The binder, a nanobody, covers a mostly helical face of a bacterial anti-sigma factor antagonist, where hydrophobic side chains lie among charged ones. Nothing here is measured: every structure and outcome is a computed prediction.

Target sequence: MGAILNTTAFVSDKVQTNGDISVIKVKGYLDATTSEELDSKIDEMLKAKHFNIIVDLHEVEYVSSMGWGVFLSKIRDVRMNDGDLKLARMQPDVYEVYRVLEFELFLKSYDTLAEAIAGFSRNGHAIS

Starting binder: EVQLVESGGGLVQPGGSLRLSCAASGVTSSARYLGWFRQAPGKGREFVATHSSDGSTDRTNYADSVKGRFTISRDNAGNSVYLQMNSLRAEDTAVYYCLFGEKVPGSPDEYDPYWGQGTQVTVSS

Folding the sequences together gives this model.
């Protein structure tokens, strides 16, 4: 069972960022193959200078060790370009793994897309 | 700046063992989070093992594919992390990267992952 990837760019009139906020919607399983597809999609966004990324996991049933590796391997490059890679809407089983493996130290997670989008606000993170 | 140097990789037969080391420099205190990831040719990085410490509790975690065969550990005196790999299989062939979590300045709870340049492990008969 594979993942289906869709990309939507959002611009919020309450968010000032280094560019549009891009949402990658993922469906199904993030296994070895579909994780490589996601890896390539994120690379395309970075090459196109889209550094504000939300990965919407609402329809994702499972994230493999390679799926987590994608997020962890990209986050520093994104942040060095004044952006962030945020996770949104994890199902309970996926969230449990995220917590057990302590990936919350590196990756911010939100219950809703609106909250994830609001997380790019300079008011919440504009500190020297 | 944090710099990570991996070592200990090499060519080994199936069933063999290797011990990987990663030395961190440019740090001022004990690492909160250390780990090993691996990347096979043409694939993305895969979580392998992690070790965290919040000053009172240590925690280790392993990918299902390596549990029971690999052991992560760390140097008490410094910021070195190790991966003991036993019962190696062909599917363990990859470049192994160590990960070091460094606190993001000005953020209450965020860490950035820093990566080394990797050490090659090849399991072949």
């Amino acid at each position: 069972m594979g993942a289906i990837l869709n990309t939507t760019a959002f611009v919020s009139d309450k968010v000032q960022t280094n560019g549009d906020i891009s949402v990658i919607k993922v469906k199904g399983y993030l296994d070895a193959t579909t994780s490589e597809e996601l890896d390539s999609k994120i690379d395309e966004m970075l090459k196109a200078k889209h550094f504000n990324i939300i990965v919407d996991l609402h329809e994702v049933e499972y994230v493999s060790s390679m799926g987590w590796g994608v997020f962890l391997s990209k986050i520093r490059d994104v942040r060095m370009n004044d952006g962030d890679l945020k996770l949104a809407r994890m199902q309970p089983d996926v969230y449990e793994v995220y917590r057990v493996l302590e990936f919350e130290l590196f990756l911010k997670s939100y219950d809703t897309l609106a909250e994830a989008i609001a997380g790019f606000s300079r008011n919440g993170h504009a500190i020297s | 700046e944090v710099q990570l140097v991996e070592s200990g990789g090499g060519l080994v037969q199936p069933g063999g063992s290797l011990r990987l080391s990663c030395a961190a420099s440019g740090v001022t205190s004990s690492a909160r989070y250390l780990g090993w990831f691996r990347q096979a040719p043409g694939k993305g990085r895969e979580f392998v093992a992690t070790h965290s410490s919040d000053g009172s509790t240590d925690r280790t975690n392993y990918a299902d594919s390596v549990k029971g065969r690999f052991t992560i550990s760390r140097d008490n005196a410094g910021n070195s992390v190790y991966l003991q790999m036993n019962s190696l299989r062909a599917e363990d062939t990859a470049v192994y990267y160590c990960l070091f979590g460094e606190k993001v300045p000005g953020s209450p709870d965020e860490y950035d992952p820093y990566w080394g340049q990797g050490t090659q492990v090849t399991v072949s008969s």

Numbering runs sequentially along each chain and follows no antibody scheme. The target's L72, I75, L101, L105 and F106 form a hydrophobic patch, bordered by the basic R76, R79 and K108 and the acidic E102. Every swap is made in the binder, on the best design so far, called the current lead.

## Trial 1: CDR2 and CDR3

If D to E at position 58 and D to N at position 109 are applied, predicted binding stays about flat, so the starting design remains the current lead. Neither acid at 58 holds a target contact, and both versions of 109 only graze the target's L105, leaving little to gain or lose.

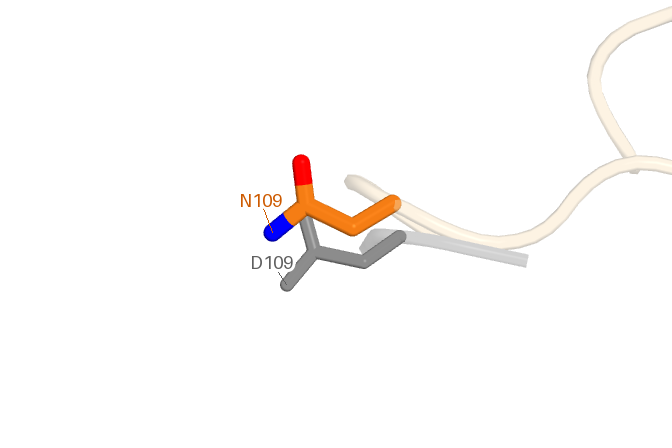
D to N at 109, with no target residue near enough to draw; close-ups show old side chains gray, new ones orange and target residues blue. Only one of the repeated predictions is pictured each time, with dashes for its possible hydrogen bonds; the text goes by what most predictions agree on, which may be fewer bonds.

## Trial 2: CDR1 and CDR2

Following Y to R at position 33 and S to A at position 52, the target is predicted to be bound less well, and both swaps are dropped. The new arginine forms a salt bridge with the target's E102, but the binder's R32 loses its own, suggesting competition for one acid. Hydrogen bonds from 33 to the target's L101 backbone and from 52 to its E102 also disappear.

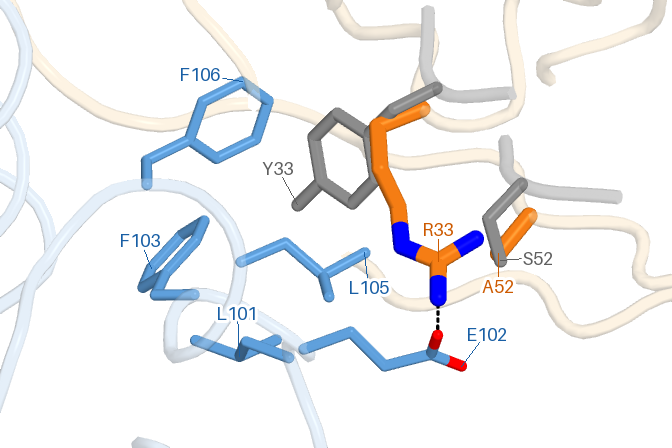
Y to R at 33 and S to A at 52, beside target L101, E102, L105 and F106.

## Trial 3: the CDR3 loop

With D to N at position 109, E to Q at position 110 and Y to R at position 114, the modelled interaction gains strength, and this variant becomes the current lead. The contacts hardly explain why. Position 110 gives up salt bridges to the target's R79 and K108, and R114 puts a positive charge beside its R76. The binder's own E102 does gain a bridge to R76, which may compensate.

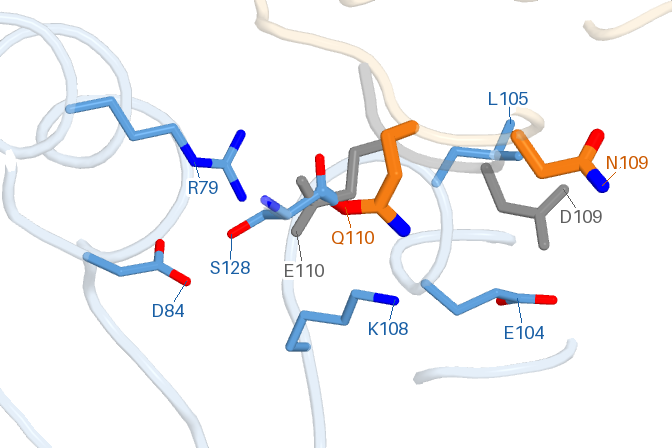
E to Q at 110 and D to N at 109, with target R79, E104, L105, K108 and S128.

## Trial 4: three CDR3 positions

The variant with E to T at position 102, N to D at position 109 and P to R at position 113 is expected to bind far less tightly, and is discarded. No reliable bound structure emerges. In the current lead, the binder's E102 pairs with the target's R76, while P113 nestles against its L72, I75 and F106. Losing that pairing or pushing a charge into the hydrophobic patch could each be costly.

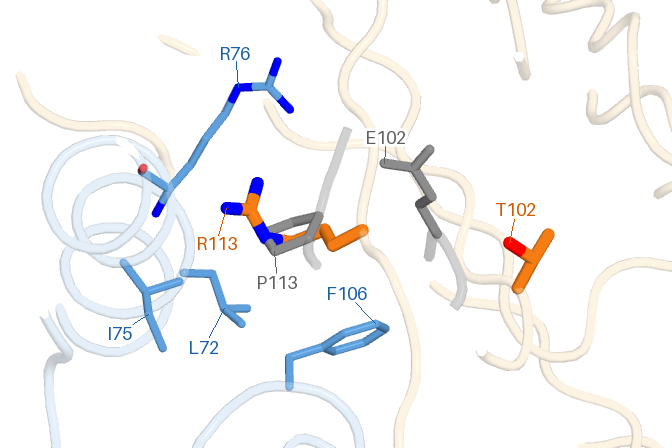
P to R at 113 and E to T at 102, near target L72, I75, R76 and F106.

## Trial 5: positions 32 and 113

Under R to Y at position 32 and P to S at position 113, computed binding is far worse, so neither is kept. Y32 abandons the target's E102 and L105. The small, polar S113 gains a backbone hydrogen bond to the target's R76 but lets go of L72 and I75. The binder's salt bridges from E102 to R76 and from D112 to R79 also vanish, hinting that CDR3 has shifted.

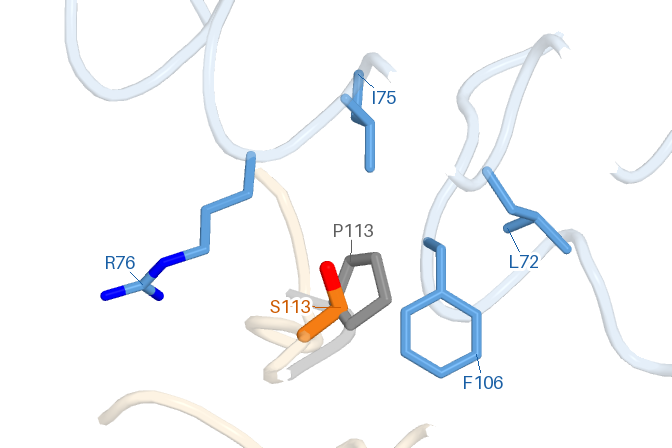
P to S at 113, with target L72, I75, R76 and F106.

## Trial 6: positions 52 and 114

For S to V at position 52 with R to Y at position 114, predicted affinity goes down, and the current lead stands. Valine touches the target's E102 but cannot hydrogen bond to it as serine does. Tyrosine removes the like-charge pairing with the target's R76, yet the binder's E102 loses its bridge there. New contacts with the target's F103 and F106 apparently fail to make up the difference.

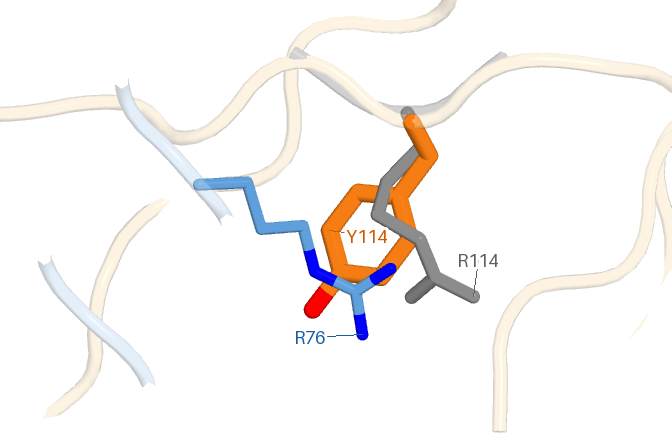
R to Y at 114, beside target R76.

## Trial 7: the CDR2 loop

If T to G at position 50 and S to G at position 52 are applied, predicted binding goes up, making this the current lead. Position 50 has no lasting target contact either way, and G52 gives up the hydrogen bond to the target's E102. The binder's Y33 and E46 lose hydrogen bonds too, while its L99 reaches the target's F106. Removing side chains may let the surfaces settle differently, though the contacts give no clear answer.

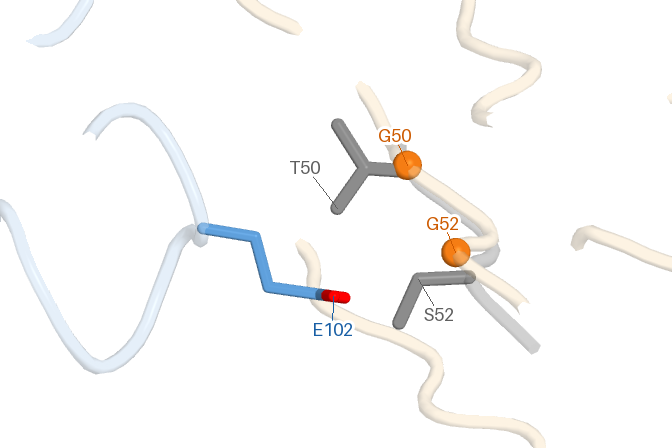
S to G at 52 and T to G at 50, with target E102.

## Trial 8: neighbors in CDR3

Following Y to V at position 111 and D to Q at position 112, the target is predicted to be bound about as well, and the current lead is unchanged. V111 still meets the target's L105 and F106 and keeps the backbone hydrogen bond to L105, which needs no aromatic ring. Q112 forfeits a salt bridge to the target's R76 with no evident net cost.

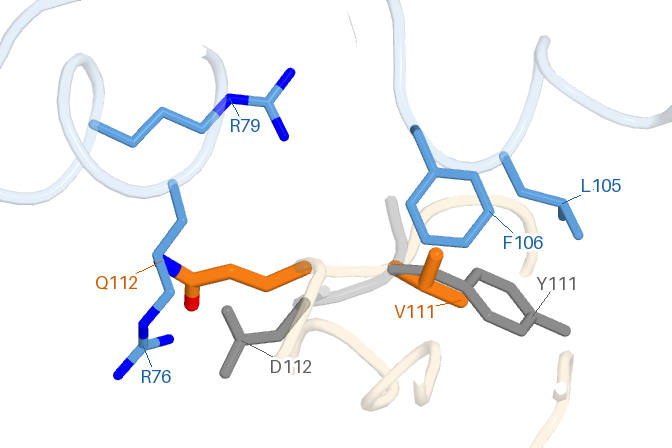
Y to V at 111 and D to Q at 112, with target R76, R79, L105 and F106.

## Trial 9: positions 59 and 99

With R to K at position 59 and L to P at position 99, the modelled interaction loses a great deal of strength, and both are rejected. Lysine preserves the salt bridge to the target's E102. P99, however, no longer reaches the target's F106, and the binder's Y33 slips off L105 and F106. Proline restricts the backbone and may distort the base of CDR3, making it the likelier cause.

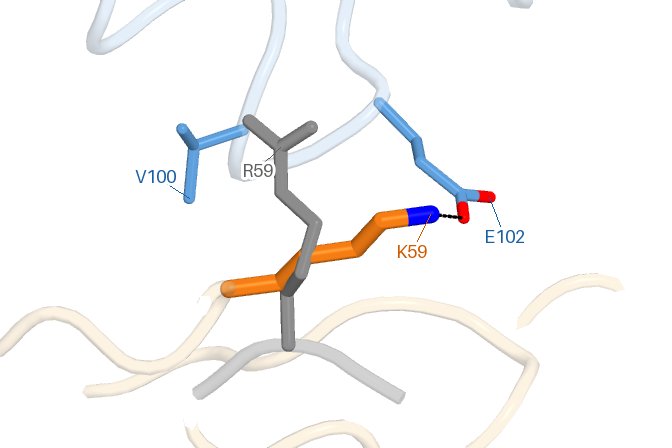
R to K at 59 near target V100 and E102, with the old binder laid onto the new pose.

## Trial 10: positions 34 and 114

The variant with L to M at position 34 and R to D at position 114 is expected to bind more tightly, and becomes the current lead. D114 replaces a like-charge encounter with a salt bridge to the target's R76, a plausible source of the gain. Position 34 makes no steady target contact, though an indirect effect is possible. The binder's E46 also regains its hydrogen bond to the target's S65.

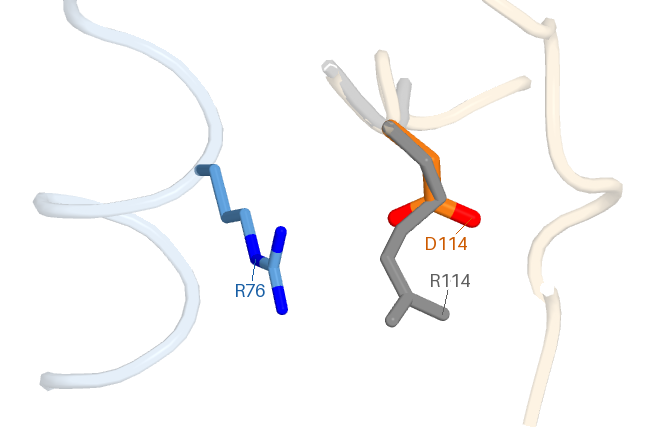
R to D at 114, beside target R76.

## Trial 11: positions 33 and 108

Under Y to W at position 33 and P to I at position 108, computed binding is worse, so neither is carried forward. Position 108 stays clear of the target. Tryptophan adds contact with the target's F103 and a hydrogen bond to its L101 backbone. But the binder's R32 loses the target's E102 and L105 to the binder's K103, and R59 loses its contact with that acid. The larger ring may displace useful neighbors.

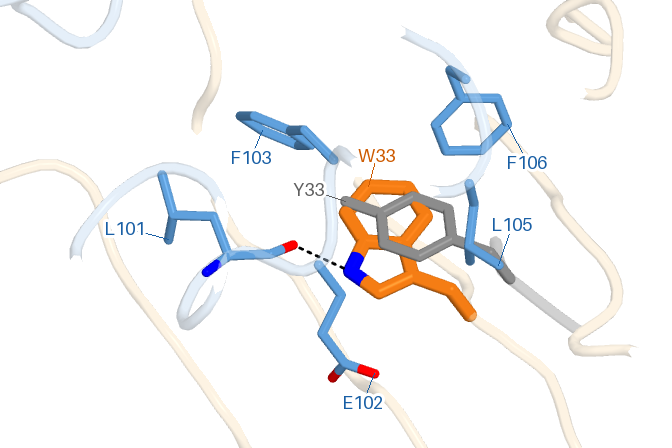
Y to W at 33, among target L101, E102, F103, L105 and F106.

## Trial 12: positions 59 and 111

For R to K at position 59 with Y to W at position 111, predicted affinity is roughly level, and the current lead stays. K59 remains against the target's E102 and adds a hydrogen bond to its V100 backbone. W111 reproduces the tyrosine's contacts, so extra bulk seems to add nothing. Lysine's tolerance here points further toward the proline in trial 9.

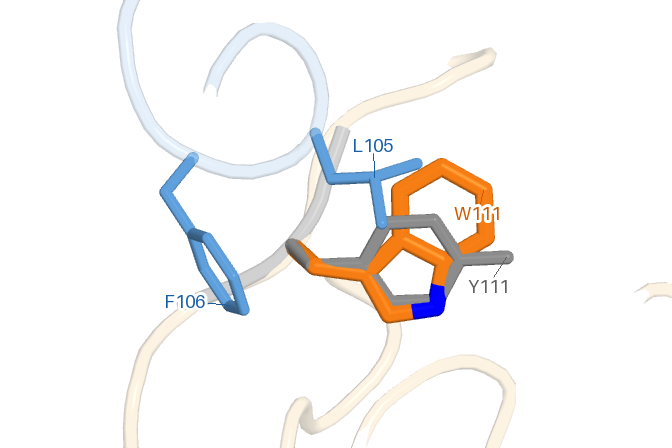
Y to W at 111, against target L105 and F106.

## Trial 13: all three loops

If Y to L at position 33, G to L at position 52 and P to K at position 113 are applied, predicted binding falls sharply, and the variant is set aside. It has no dependable docked arrangement, so any cause is conjecture. It removes a ring from the target's L105 and F106, adds bulk near its E102, and brings a charge toward its I75.

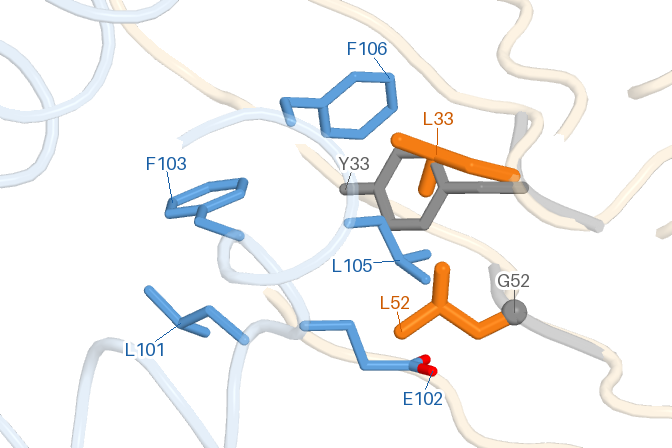
Y to L at 33 and G to L at 52, laid onto the earlier pose near target E102, L105 and F106.

## Trial 14: positions 109 and 112

Following N to M at position 109 and D to Q at position 112, the target is predicted to be bound much as before, and the current lead is retained. M109, like asparagine, only brushes the target's L105. Q112 gives up a salt bridge to the target's R79, again suggesting that this acid is dispensable.

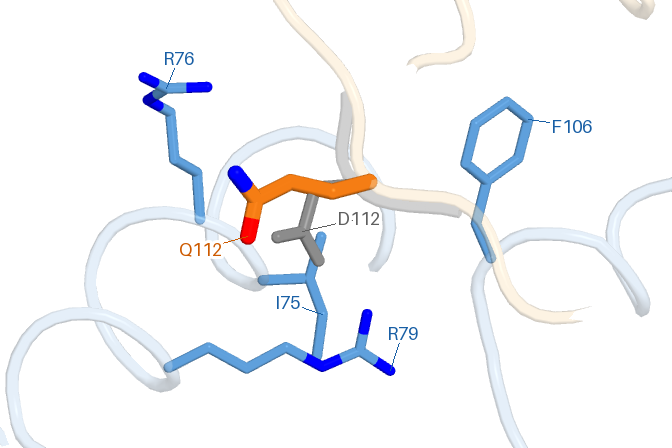
D to Q at 112, with target I75, R76, R79 and F106.

## Trial 15: positions 110 and 114

With Q to L at position 110 and D to Y at position 114, the modelled interaction keeps about the same strength, and neither swap is adopted. L110 extends its reach from the target's K108 to R79 and F106, while Y114 lies against R76 without a salt bridge. A gain and a loss may be cancelling.

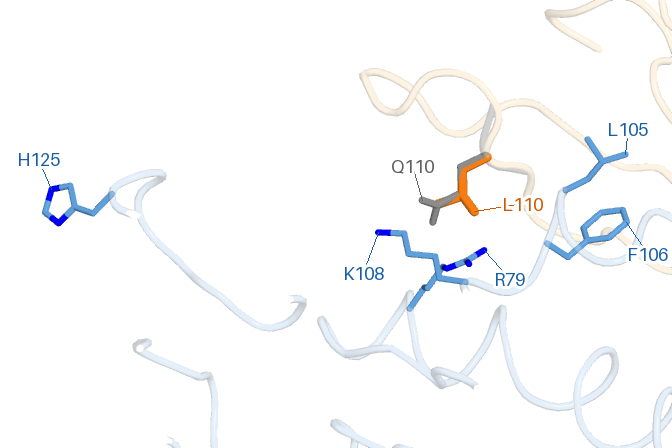
Q to L at 110, with target R79, L105, F106 and K108.

## Trial 16: positions 32, 33 and 101

The variant with R to S at position 32, Y to R at position 33 and G to K at position 101 is expected to bind far less tightly, and is dropped. No trustworthy complex is found. The swaps remove the arginine paired with the target's E102 and put positive charges near its L105 and F106, which probably suits that hydrophobic surface poorly.

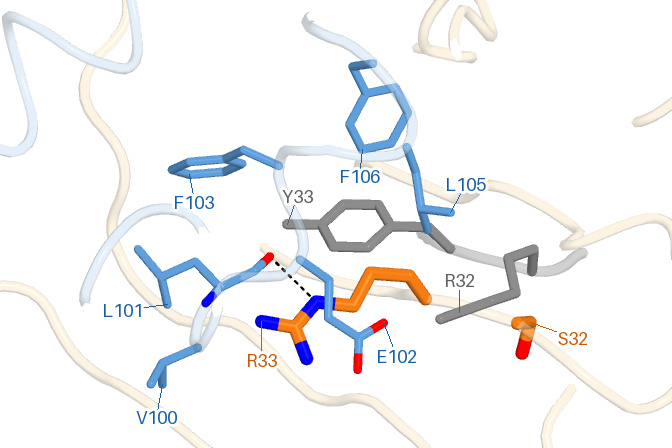
Y to R at 33 and R to S at 32, near target E102, L105 and F106.

## Trial 17: positions 33 and 113

Under Y to F at position 33 and P to L at position 113, computed binding is worse, and the current lead holds. F33 keeps the tyrosine's contacts. L113 stays on the target's F106 but trades I75 for L72. The binder's Q110 leaves the target's K108, and its Y111 and E46 lose hydrogen bonds to R79 and S65. Proline's shape may therefore matter beyond its hydrophobicity.

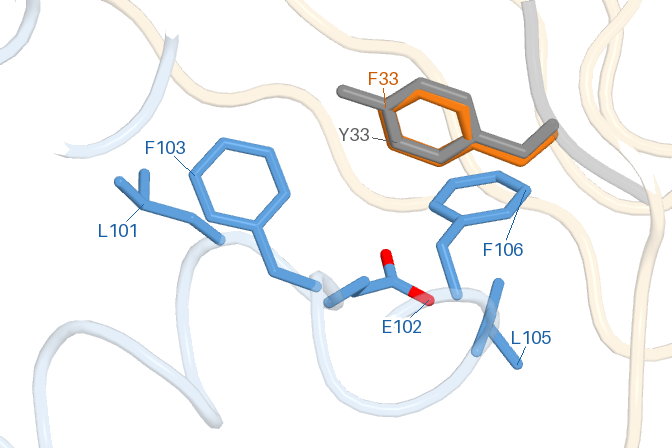
Y to F at 33, with target L101, E102, F103, L105 and F106.

## What the predictions favor

The best design overall comes from trial 10, with a confidently modelled interface and a predicted affinity far above the start. It carries M34, G50, G52, N109, Q110 and D114.

Final binder: EVQLVESGGGLVQPGGSLRLSCAASGVTSSARYMGWFRQAPGKGREFVAGHGSDGSTDRTNYADSVKGRFTISRDNAGNSVYLQMNSLRAEDTAVYYCLFGEKVPGSPNQYDPDWGQGTQVTVSS

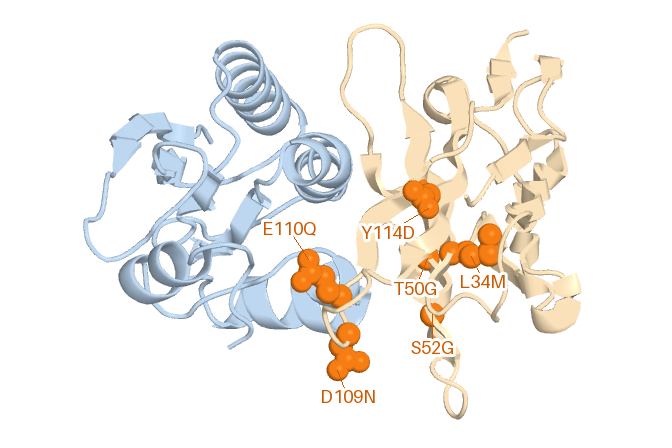
The final complex, target pale blue and binder pale orange, with changed side chains as orange spheres.

Because swaps come in groups, preferences at single positions are inferences. The predictions favor covering the target's I75, L105 and F106 with the binder's Y33, L99, P113 and a hydrophobic residue at 111, where valine, tyrosine and tryptophan all appear to serve. The unchanged framework completes the interface: F37, F47 and W115 cover the target's L72, L101 and F103, while E46, F47 and N61 hydrogen bond to its S65 and V100.

Around this patch, the predictions favor the binder's R32 and a basic residue at 59 facing the target's E102, along with glycines at 50 and 52. Aspartate at 114 suits the target's R76, although other residues can work there. Binder positions 109, 110 and 112 look forgiving, so not every salt bridge needs keeping.

The swaps to avoid are proline at 99, bulk at 52, and any tested replacement of R32, Y33 or P113, especially one that brings charge onto the hydrophobic patch.